# Swapping residues in a nanobody against FliT

Target, flagellar protein FliT from Idiomarina baltica: MKEALKQLQTLTQHFEQTVAAEDYAAAELALLQLEKHFTQLPDGWQNDDAIKTELLRVQETLTTYRQALQQAKDTAKDDISRLGKSKKGVKAYTK

Starting nanobody: QVQLVESGGGLVQAGGSLRLSCAASGRTLSNYAMGWFRQAPGKEREFVAVVSWSGGRTDYAHSVKGRFTISRDNAKNTVYLQMNSLKPEDTAVYYCAVLVGFSPTRQALYWGQGTQVTVSS

A model of the two together, with the target as the first chain:
Amino acid sequence: MKEALKQLQTLTQHFEQTVAAEDYAAAELALLQLEKHFTQLPDGWQNDDAIKTELLRVQETLTTYRQALQQAKDTAKDDISRLGKSKKGVKAYTK
Amino acid sequence: QVQLVESGGGLVQAGGSLRLSCAASGRTLSNYAMGWFRQAPGKEREFVAVVSWSGGRTDYAHSVKGRFTISRDNAKNTVYLQMNSLKPEDTAVYYCAVLVGFSPTRQALYWGQGTQVTVSS
């Protein structure tokens, strides 16, 4: 559990940095890495408050990322997919 | 750190309607996908509906499509489940949940305490 949390924290910080830098290609790759790590979390992670707190932090950063993509979409008008958004990493919950 | 409180459950005749509400405290819901789940006596908890963080996308279990509608009001920090054409099979405890929003799974991070819905024939 402690190693999984440390990896999650490292990946979260990287994702935050790519979003803050407005490097959306790097942000998409960082999000895919987070998704992969999530599928590899140890059994019982749902009972670990520290992991769950870190996952909430990821989701807050994801909201910032999605809002930035929406602003870019509104500016472009003609190409809502131009920023290379991956369907693997952000599908059912992105508009 | 997130507390979810469901309300609006009760006893209703088959064919009737109920609207469930889920109020959050501790954090705003606008950053999270939200879902409704239900658990009938002696059964495992099952997925009912999900709404994206913005409210722009929804999905439903096959058994409730066309009868149930999930929605959210981020200004009120509240998620709703409108349940129409209720059947005895819909009898369950209904739970609101904060979902993991960057994964293809419908994994819950936090659960509410649940509200009972009983549909009599």

The site is helical. Target Phe38, Trp45, Leu55, Leu56 and Val58 offer a hydrophobic surface, mainly to the binder's CDR3 loop, while target Gln59, Glu60, Thr63, Arg66 and Gln67 form a polar stretch reached by all three CDR loops.

Every structure and outcome here is computed, not measured. Numbering is sequential along each chain and follows no antibody scheme. Each mutant swaps binder residues in the current lead, initially the starting nanobody, and only improvements carry forward.

## Trp53→Gln, Gly101→Tyr, Leu109→Gln

If these swaps are made, would you call the result a stronger or weaker binder?

Prediction: Far weaker. In the lead, Trp53 rests against target Thr63, Arg66 and Gln67, Gly101 makes backbone hydrogen bonds, and Leu109 covers target Trp45, Leu55 and Leu56. The mutant cannot be placed reliably, so its contacts are unknown.

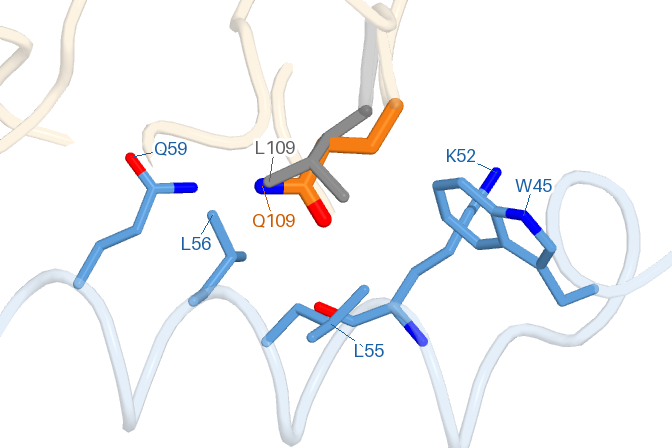
Leu109→Gln beside target Trp45, Leu55 and Leu56, with the old side chain gray, the new one orange and target residues blue. Dashes in these pictures mark polar contacts in a single prediction; the text counts only contacts that most of the models share.

## Trp53→Leu, Gly101→Val, Phe102→Asn

Is this mutant a stronger binder than the current lead?

Prediction: No, far weaker, with no trustworthy placement. Polar asparagine may poorly suit Phe102's largely hydrophobic surroundings, including target Leu34, Phe38 and Val58, though either accompanying swap could contribute.

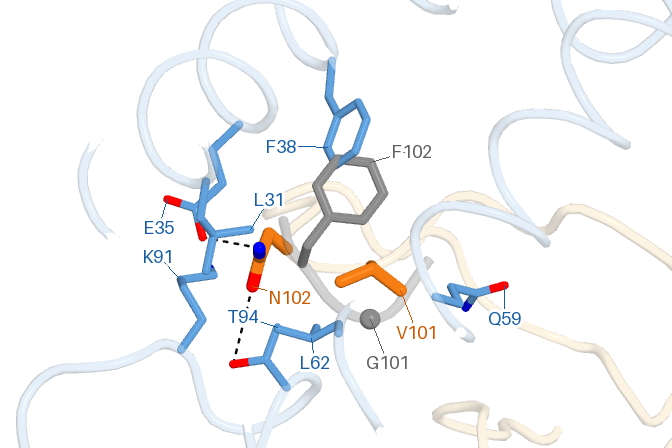
Phe102→Asn and Gly101→Val near target Glu35, Phe38 and Gln59.

## Gly56→Arg, Ser103→Thr

Would this mutant bind better or worse than the current lead?

Prediction: Much worse. Beforehand, Gly56 grazes target Lys95 and Ser103 leans on target Phe38. The mutant's position is uncertain, and those modest contacts do not explain the drop.

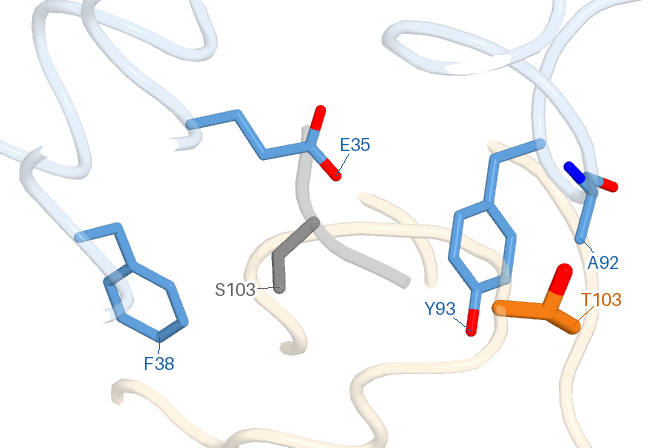
Ser103→Thr overlaid on the earlier pose, near target Glu35 and Phe38.

## Gly56→Gln, Pro104→Glu

Do these swaps strengthen binding?

Prediction: No, binding gets much weaker, and no dependable arrangement emerges. Gly56 and Pro104 only brush target Lys95 and Glu35, respectively. Both failures involving Gly56 could reflect lost backbone flexibility, but neither isolates it.

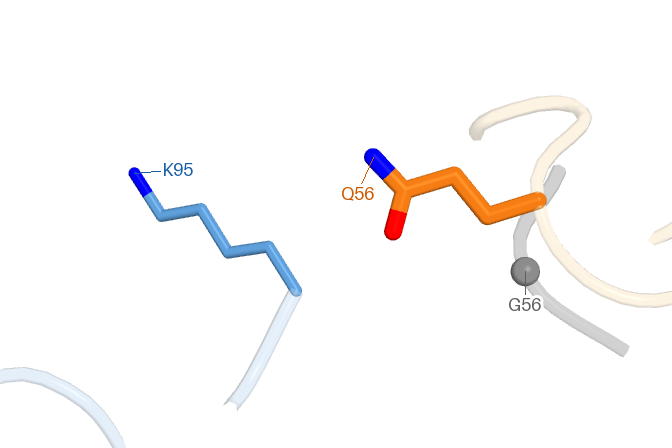
Gly56→Gln near target Lys95.

## Phe102→Leu, Pro104→Lys

Does this pair weaken the interaction?

Prediction: No, the interaction tightens, and this mutant becomes the current lead. Leu102 keeps target Glu35, Phe38 and Val58 but gives up target Leu31, Leu34 and Leu55. Lys104 finds no lasting partner, and Ser103 slips off target Phe38. Leucine may fit more comfortably, but the contacts do not explain the gain.

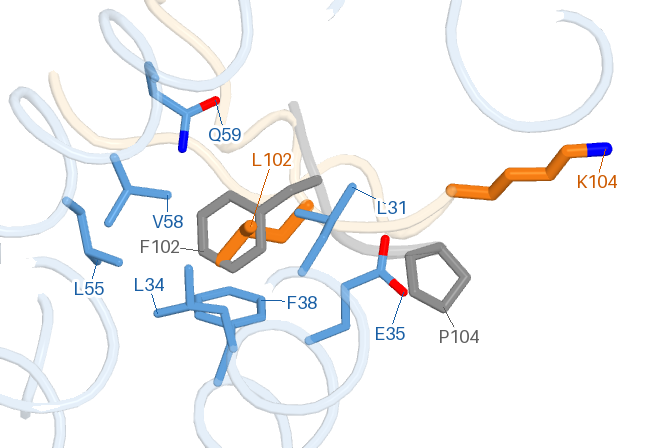
Phe102→Leu and Pro104→Lys with target Glu35, Phe38 and Val58.

## Trp53→Tyr, Gly101→Asp, Ser103→Asp

If these swaps are made, does binding suffer?

Prediction: No, it improves, and all three carry forward. Tyr53 preserves tryptophan's contacts. Asp101 keeps a backbone hydrogen bond to target Gln59 and trades the one to target Arg66 for a salt bridge. Asp103 settles against target Phe38, and binder Gln107 gains a hydrogen bond to target Gln46. The new charge pair plausibly helps, although binder Arg57 now approaches the similarly positive Arg66.

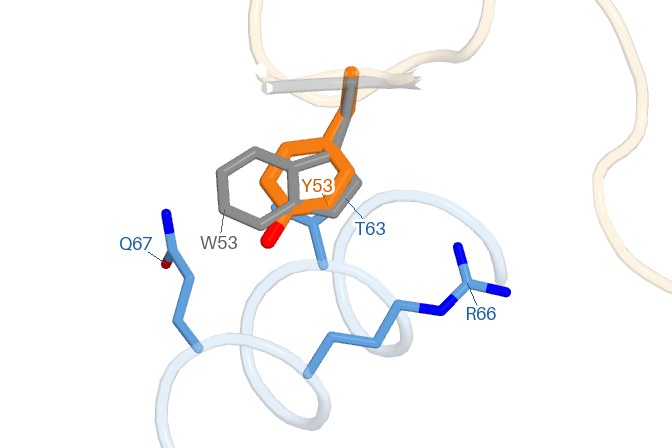
Trp53→Tyr beside target Thr63, Arg66 and Gln67.

## Val98→Asn, Leu99→Phe

Would you call this mutant a stronger or weaker binder?

Prediction: Far weaker. Before and after, binder positions 98 and 99 merely skim target Leu56 and Gln59, respectively. Contacts offer no explanation; these residues may instead support CDR3's shape.

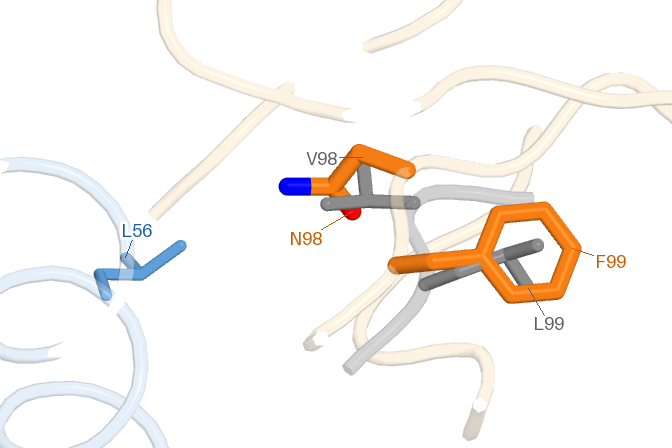
Val98→Asn and Leu99→Phe near target Leu56.

## Tyr32→Phe, Val100→Leu, Leu102→Phe

Is this a stronger binder than the current lead?

Prediction: No, far weaker, without a reliable pose. Phe32 cannot reproduce tyrosine's side-chain hydrogen bond to target Glu60, and enlarging both Val100 and Leu102 might crowd their shared partner, target Phe38.

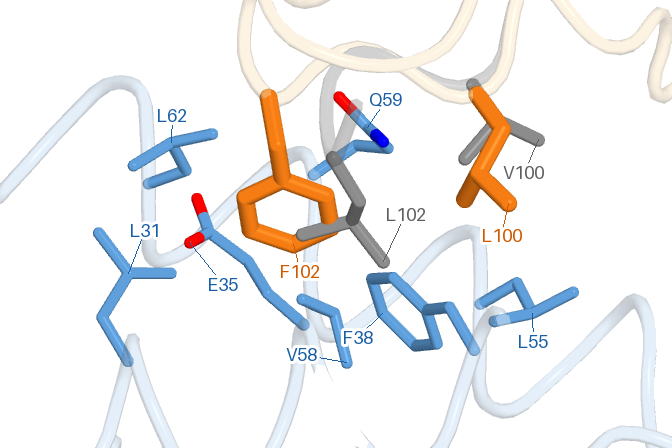
Leu102→Phe and Val100→Leu near target Glu35, Phe38 and Val58.

## Asn31→Leu, Tyr53→Leu

Would this mutant bind FliT better or worse?

Prediction: Much worse, and its placement is unresolved. In the lead, Asn31 meets target Glu60 and Thr63, while Tyr53 spans target Thr63, Arg66 and Gln67. Leucines, lacking both rings and polar groups, may suit this stretch poorly.

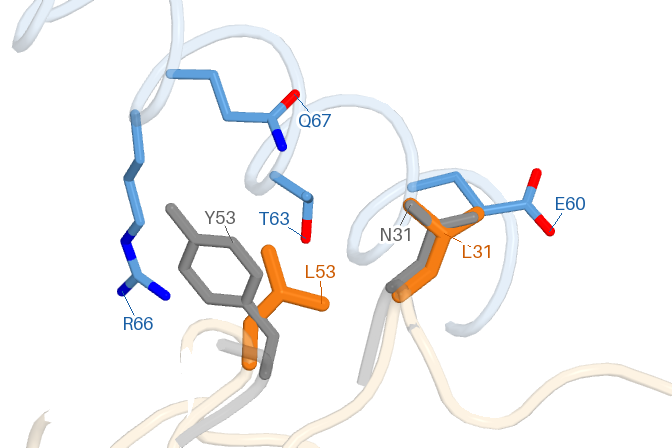
Asn31→Leu and Tyr53→Leu overlaid on the earlier pose, near target Glu60, Thr63 and Arg66.

## Val98→Ala, Leu109→Phe

Does this pair strengthen binding?

Prediction: No, binding gets much weaker, with no credible placement. Val98 hardly reaches the target, whereas Leu109 nestles among target Trp45, Lys52, Leu55 and Leu56. A rigid ring may fit less well there, or alanine may undermine the loop.

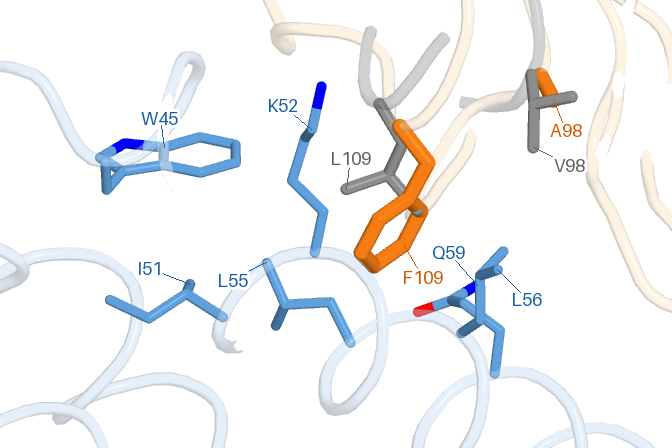
Leu109→Phe and Val98→Ala overlaid on the earlier pose, near target Trp45, Leu55 and Leu56.

## Tyr32→Phe, Leu102→Trp

Do these swaps weaken the interaction?

Prediction: Yes, greatly. Trp102 adds contacts with target Leu55, Gln59 and Leu62, and binder Asn31 gains a backbone hydrogen bond to Gln59. Phe32 keeps its neighbors but loses the hydrogen bond to target Glu60. That loss, or tryptophan's bulk, may outweigh the extra contact.

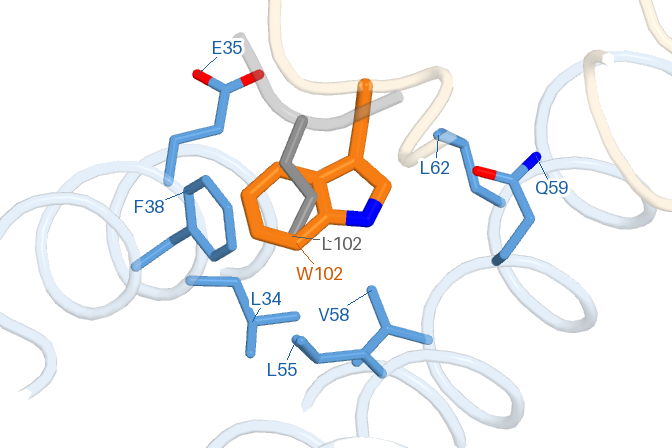
Leu102→Trp among target Phe38, Leu55, Val58 and Leu62.

## Leu109→Phe, Tyr110→Gln

If both swaps are made, does binding suffer?

Prediction: Yes, it suffers. Phe109 retains leucine's partners, and Asp101 gains a backbone hydrogen bond to target Arg66. However, Gln110 scarcely reaches target Lys52 and Leu56, which tyrosine covers, suggesting that the ring supplies useful packing.

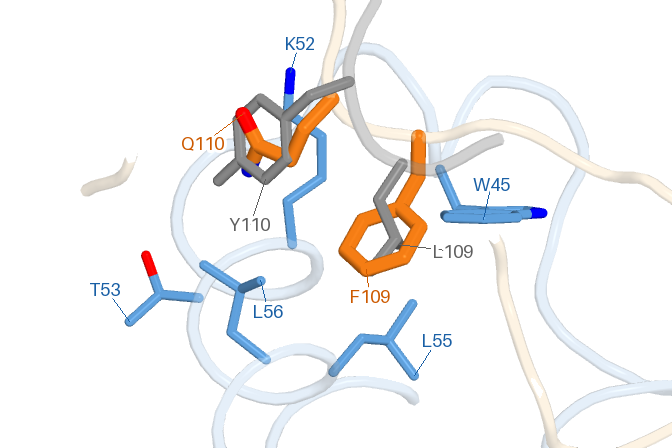
Leu109→Phe and Tyr110→Gln near target Trp45, Lys52 and Leu56.

## Leu102→Ala, Leu109→Met

Would you call this result a stronger or weaker binder?

Prediction: Far weaker, with no settled position on the target. In the lead, Leu102 lies against target Glu35, Phe38 and Val58, and Leu109 against target Trp45, Lys52, Leu55 and Leu56. Methionine roughly preserves leucine's size and hydrophobicity, while alanine may be too short to fill its space. That makes Ala102 the likelier cause, though the swaps are not separated here.

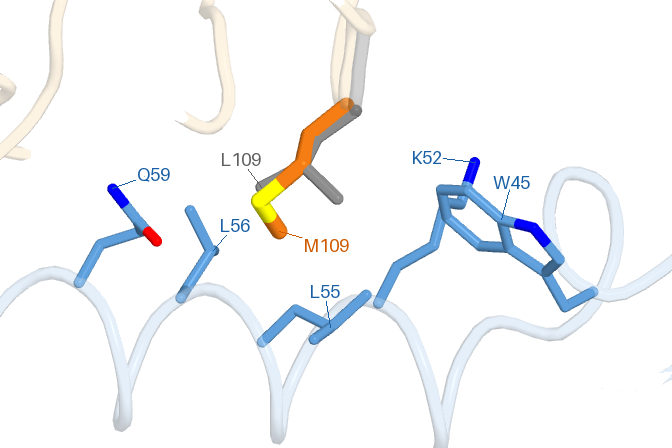
Leu109→Met overlaid on the earlier pose, near target Trp45, Lys52, Leu55 and Leu56.

## Tyr32→Phe, Tyr53→Phe

Is this mutant a stronger binder than the current lead?

Prediction: No, weaker. Each swap removes only a hydroxyl. Phe32, in CDR1, loses the hydrogen bond to target Glu60, and Phe53, in CDR2, loses contact with target Arg66. At least one hydroxyl therefore appears useful beside these charged residues.

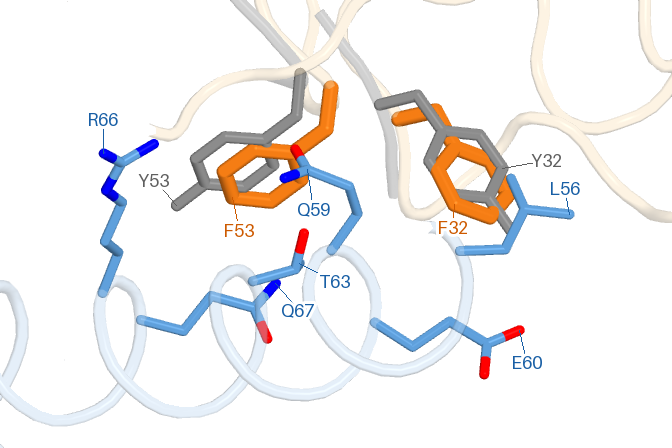
Tyr32→Phe and Tyr53→Phe near target Glu60, Thr63 and Arg66.

## Tyr53→Phe, Asp103→Asn

Would this mutant bind better or worse than the current lead?

Prediction: Worse. Phe53 again keeps target Thr63 and Gln67 but lets go of Arg66. Neutral Asn103 only grazes target Phe38, against which aspartate rests. Nearby, binder Val100 shifts from target Phe38 to Gln59, and binder Leu102 parts from target Glu35. The missing hydroxyl, a rearranged CDR3 or both could be responsible.

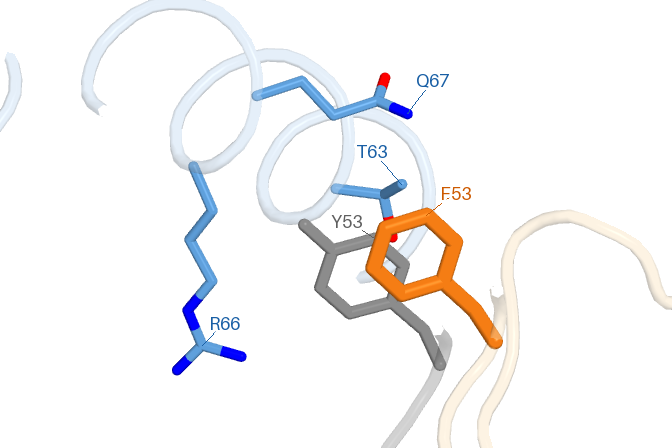
Tyr53→Phe beside target Thr63, Arg66 and Gln67.

## Asn31→Asp, Tyr53→Arg

Do these swaps strengthen binding?

Prediction: No, binding gets much weaker, and the mutant's pose is too uncertain to interpret. In the lead, Asn31 touches target Glu60 and Tyr53 touches target Arg66. Each swap would put like charges side by side, so repulsion is a plausible cause.

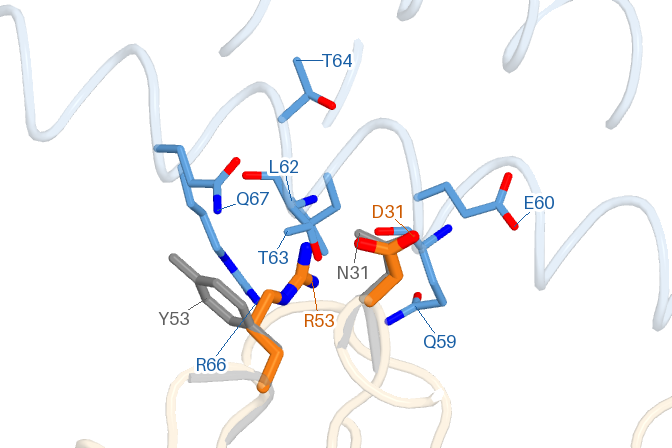
Asn31→Asp and Tyr53→Arg overlaid on the earlier pose, near target Glu60, Thr63 and Arg66.

## Asn31→Tyr, Leu109→Met

Does this pair weaken the interaction?

Prediction: No, the interaction tightens, and this mutant becomes the current lead. Tyr31 keeps asparagine's contacts with target Glu60 and Thr63, including the backbone hydrogen bond to Thr63. Met109 still covers target Trp45, Leu55 and Leu56, and exchanges packing against target Lys52 for a backbone hydrogen bond. Binder Arg57 also no longer lies close to target Arg66. The added bond and reduced repulsion may help, but neither swap can be credited alone.

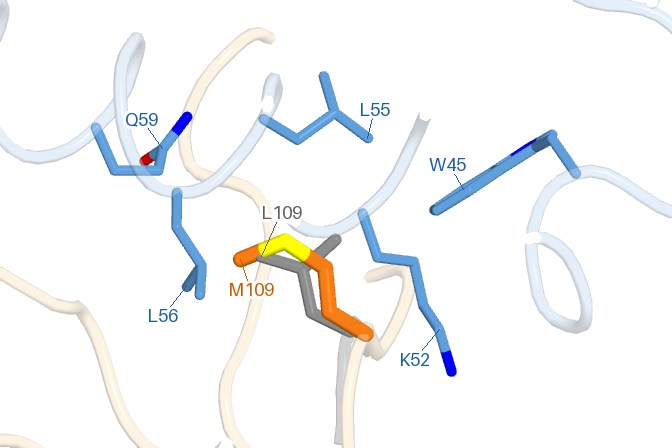
Leu109→Met among target Trp45, Lys52, Leu55 and Leu56.

## The resulting nanobody

This last mutant is the best overall, carrying Asn31→Tyr, Trp53→Tyr, Gly101→Asp, Phe102→Leu, Ser103→Asp, Pro104→Lys and Leu109→Met. It is predicted to bind far better than the starting nanobody, with moderate confidence in the modeled interface.

Final sequence: QVQLVESGGGLVQAGGSLRLSCAASGRTLSYYAMGWFRQAPGKEREFVAVVSYSGGRTDYAHSVKGRFTISRDNAKNTVYLQMNSLKPEDTAVYYCAVLVDLDKTRQAMYWGQGTQVTVSS

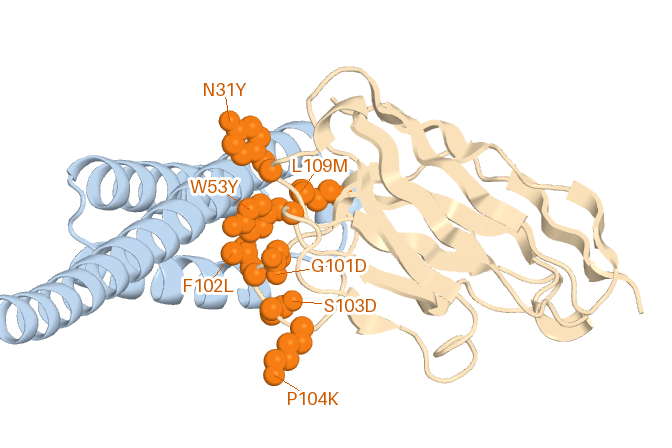
The whole final complex, with the target pale blue, the binder pale orange and the side chains that differ from the start as orange spheres.

## What FliT wants from a binder

On the hydrophobic surface, the predictions favor medium-sized, nonaromatic side chains: binder Val100 and Leu102 against target Phe38, and binder Met109 over target Trp45, Leu55 and Leu56. Binder Asp103 and Tyr110 border this patch. Along the polar stretch, they favor tyrosines at binder positions 31, 32 and 53, together with complementary charges: binder Asp101 pairs with target Arg66, and the unchanged binder Arg27 with target Glu60.

Because every mutant combines swaps, the warnings about single positions are inferences. The predictions disfavor tiny, polar or bulky aromatic residues at binder position 102, glutamine or phenylalanine at 109, removing the hydroxyls at 32 and 53, and adding like charges beside target Glu60 or Arg66. They also favor leaving binder Gly56, Val98 and Leu99 alone, even though these hardly touch the target.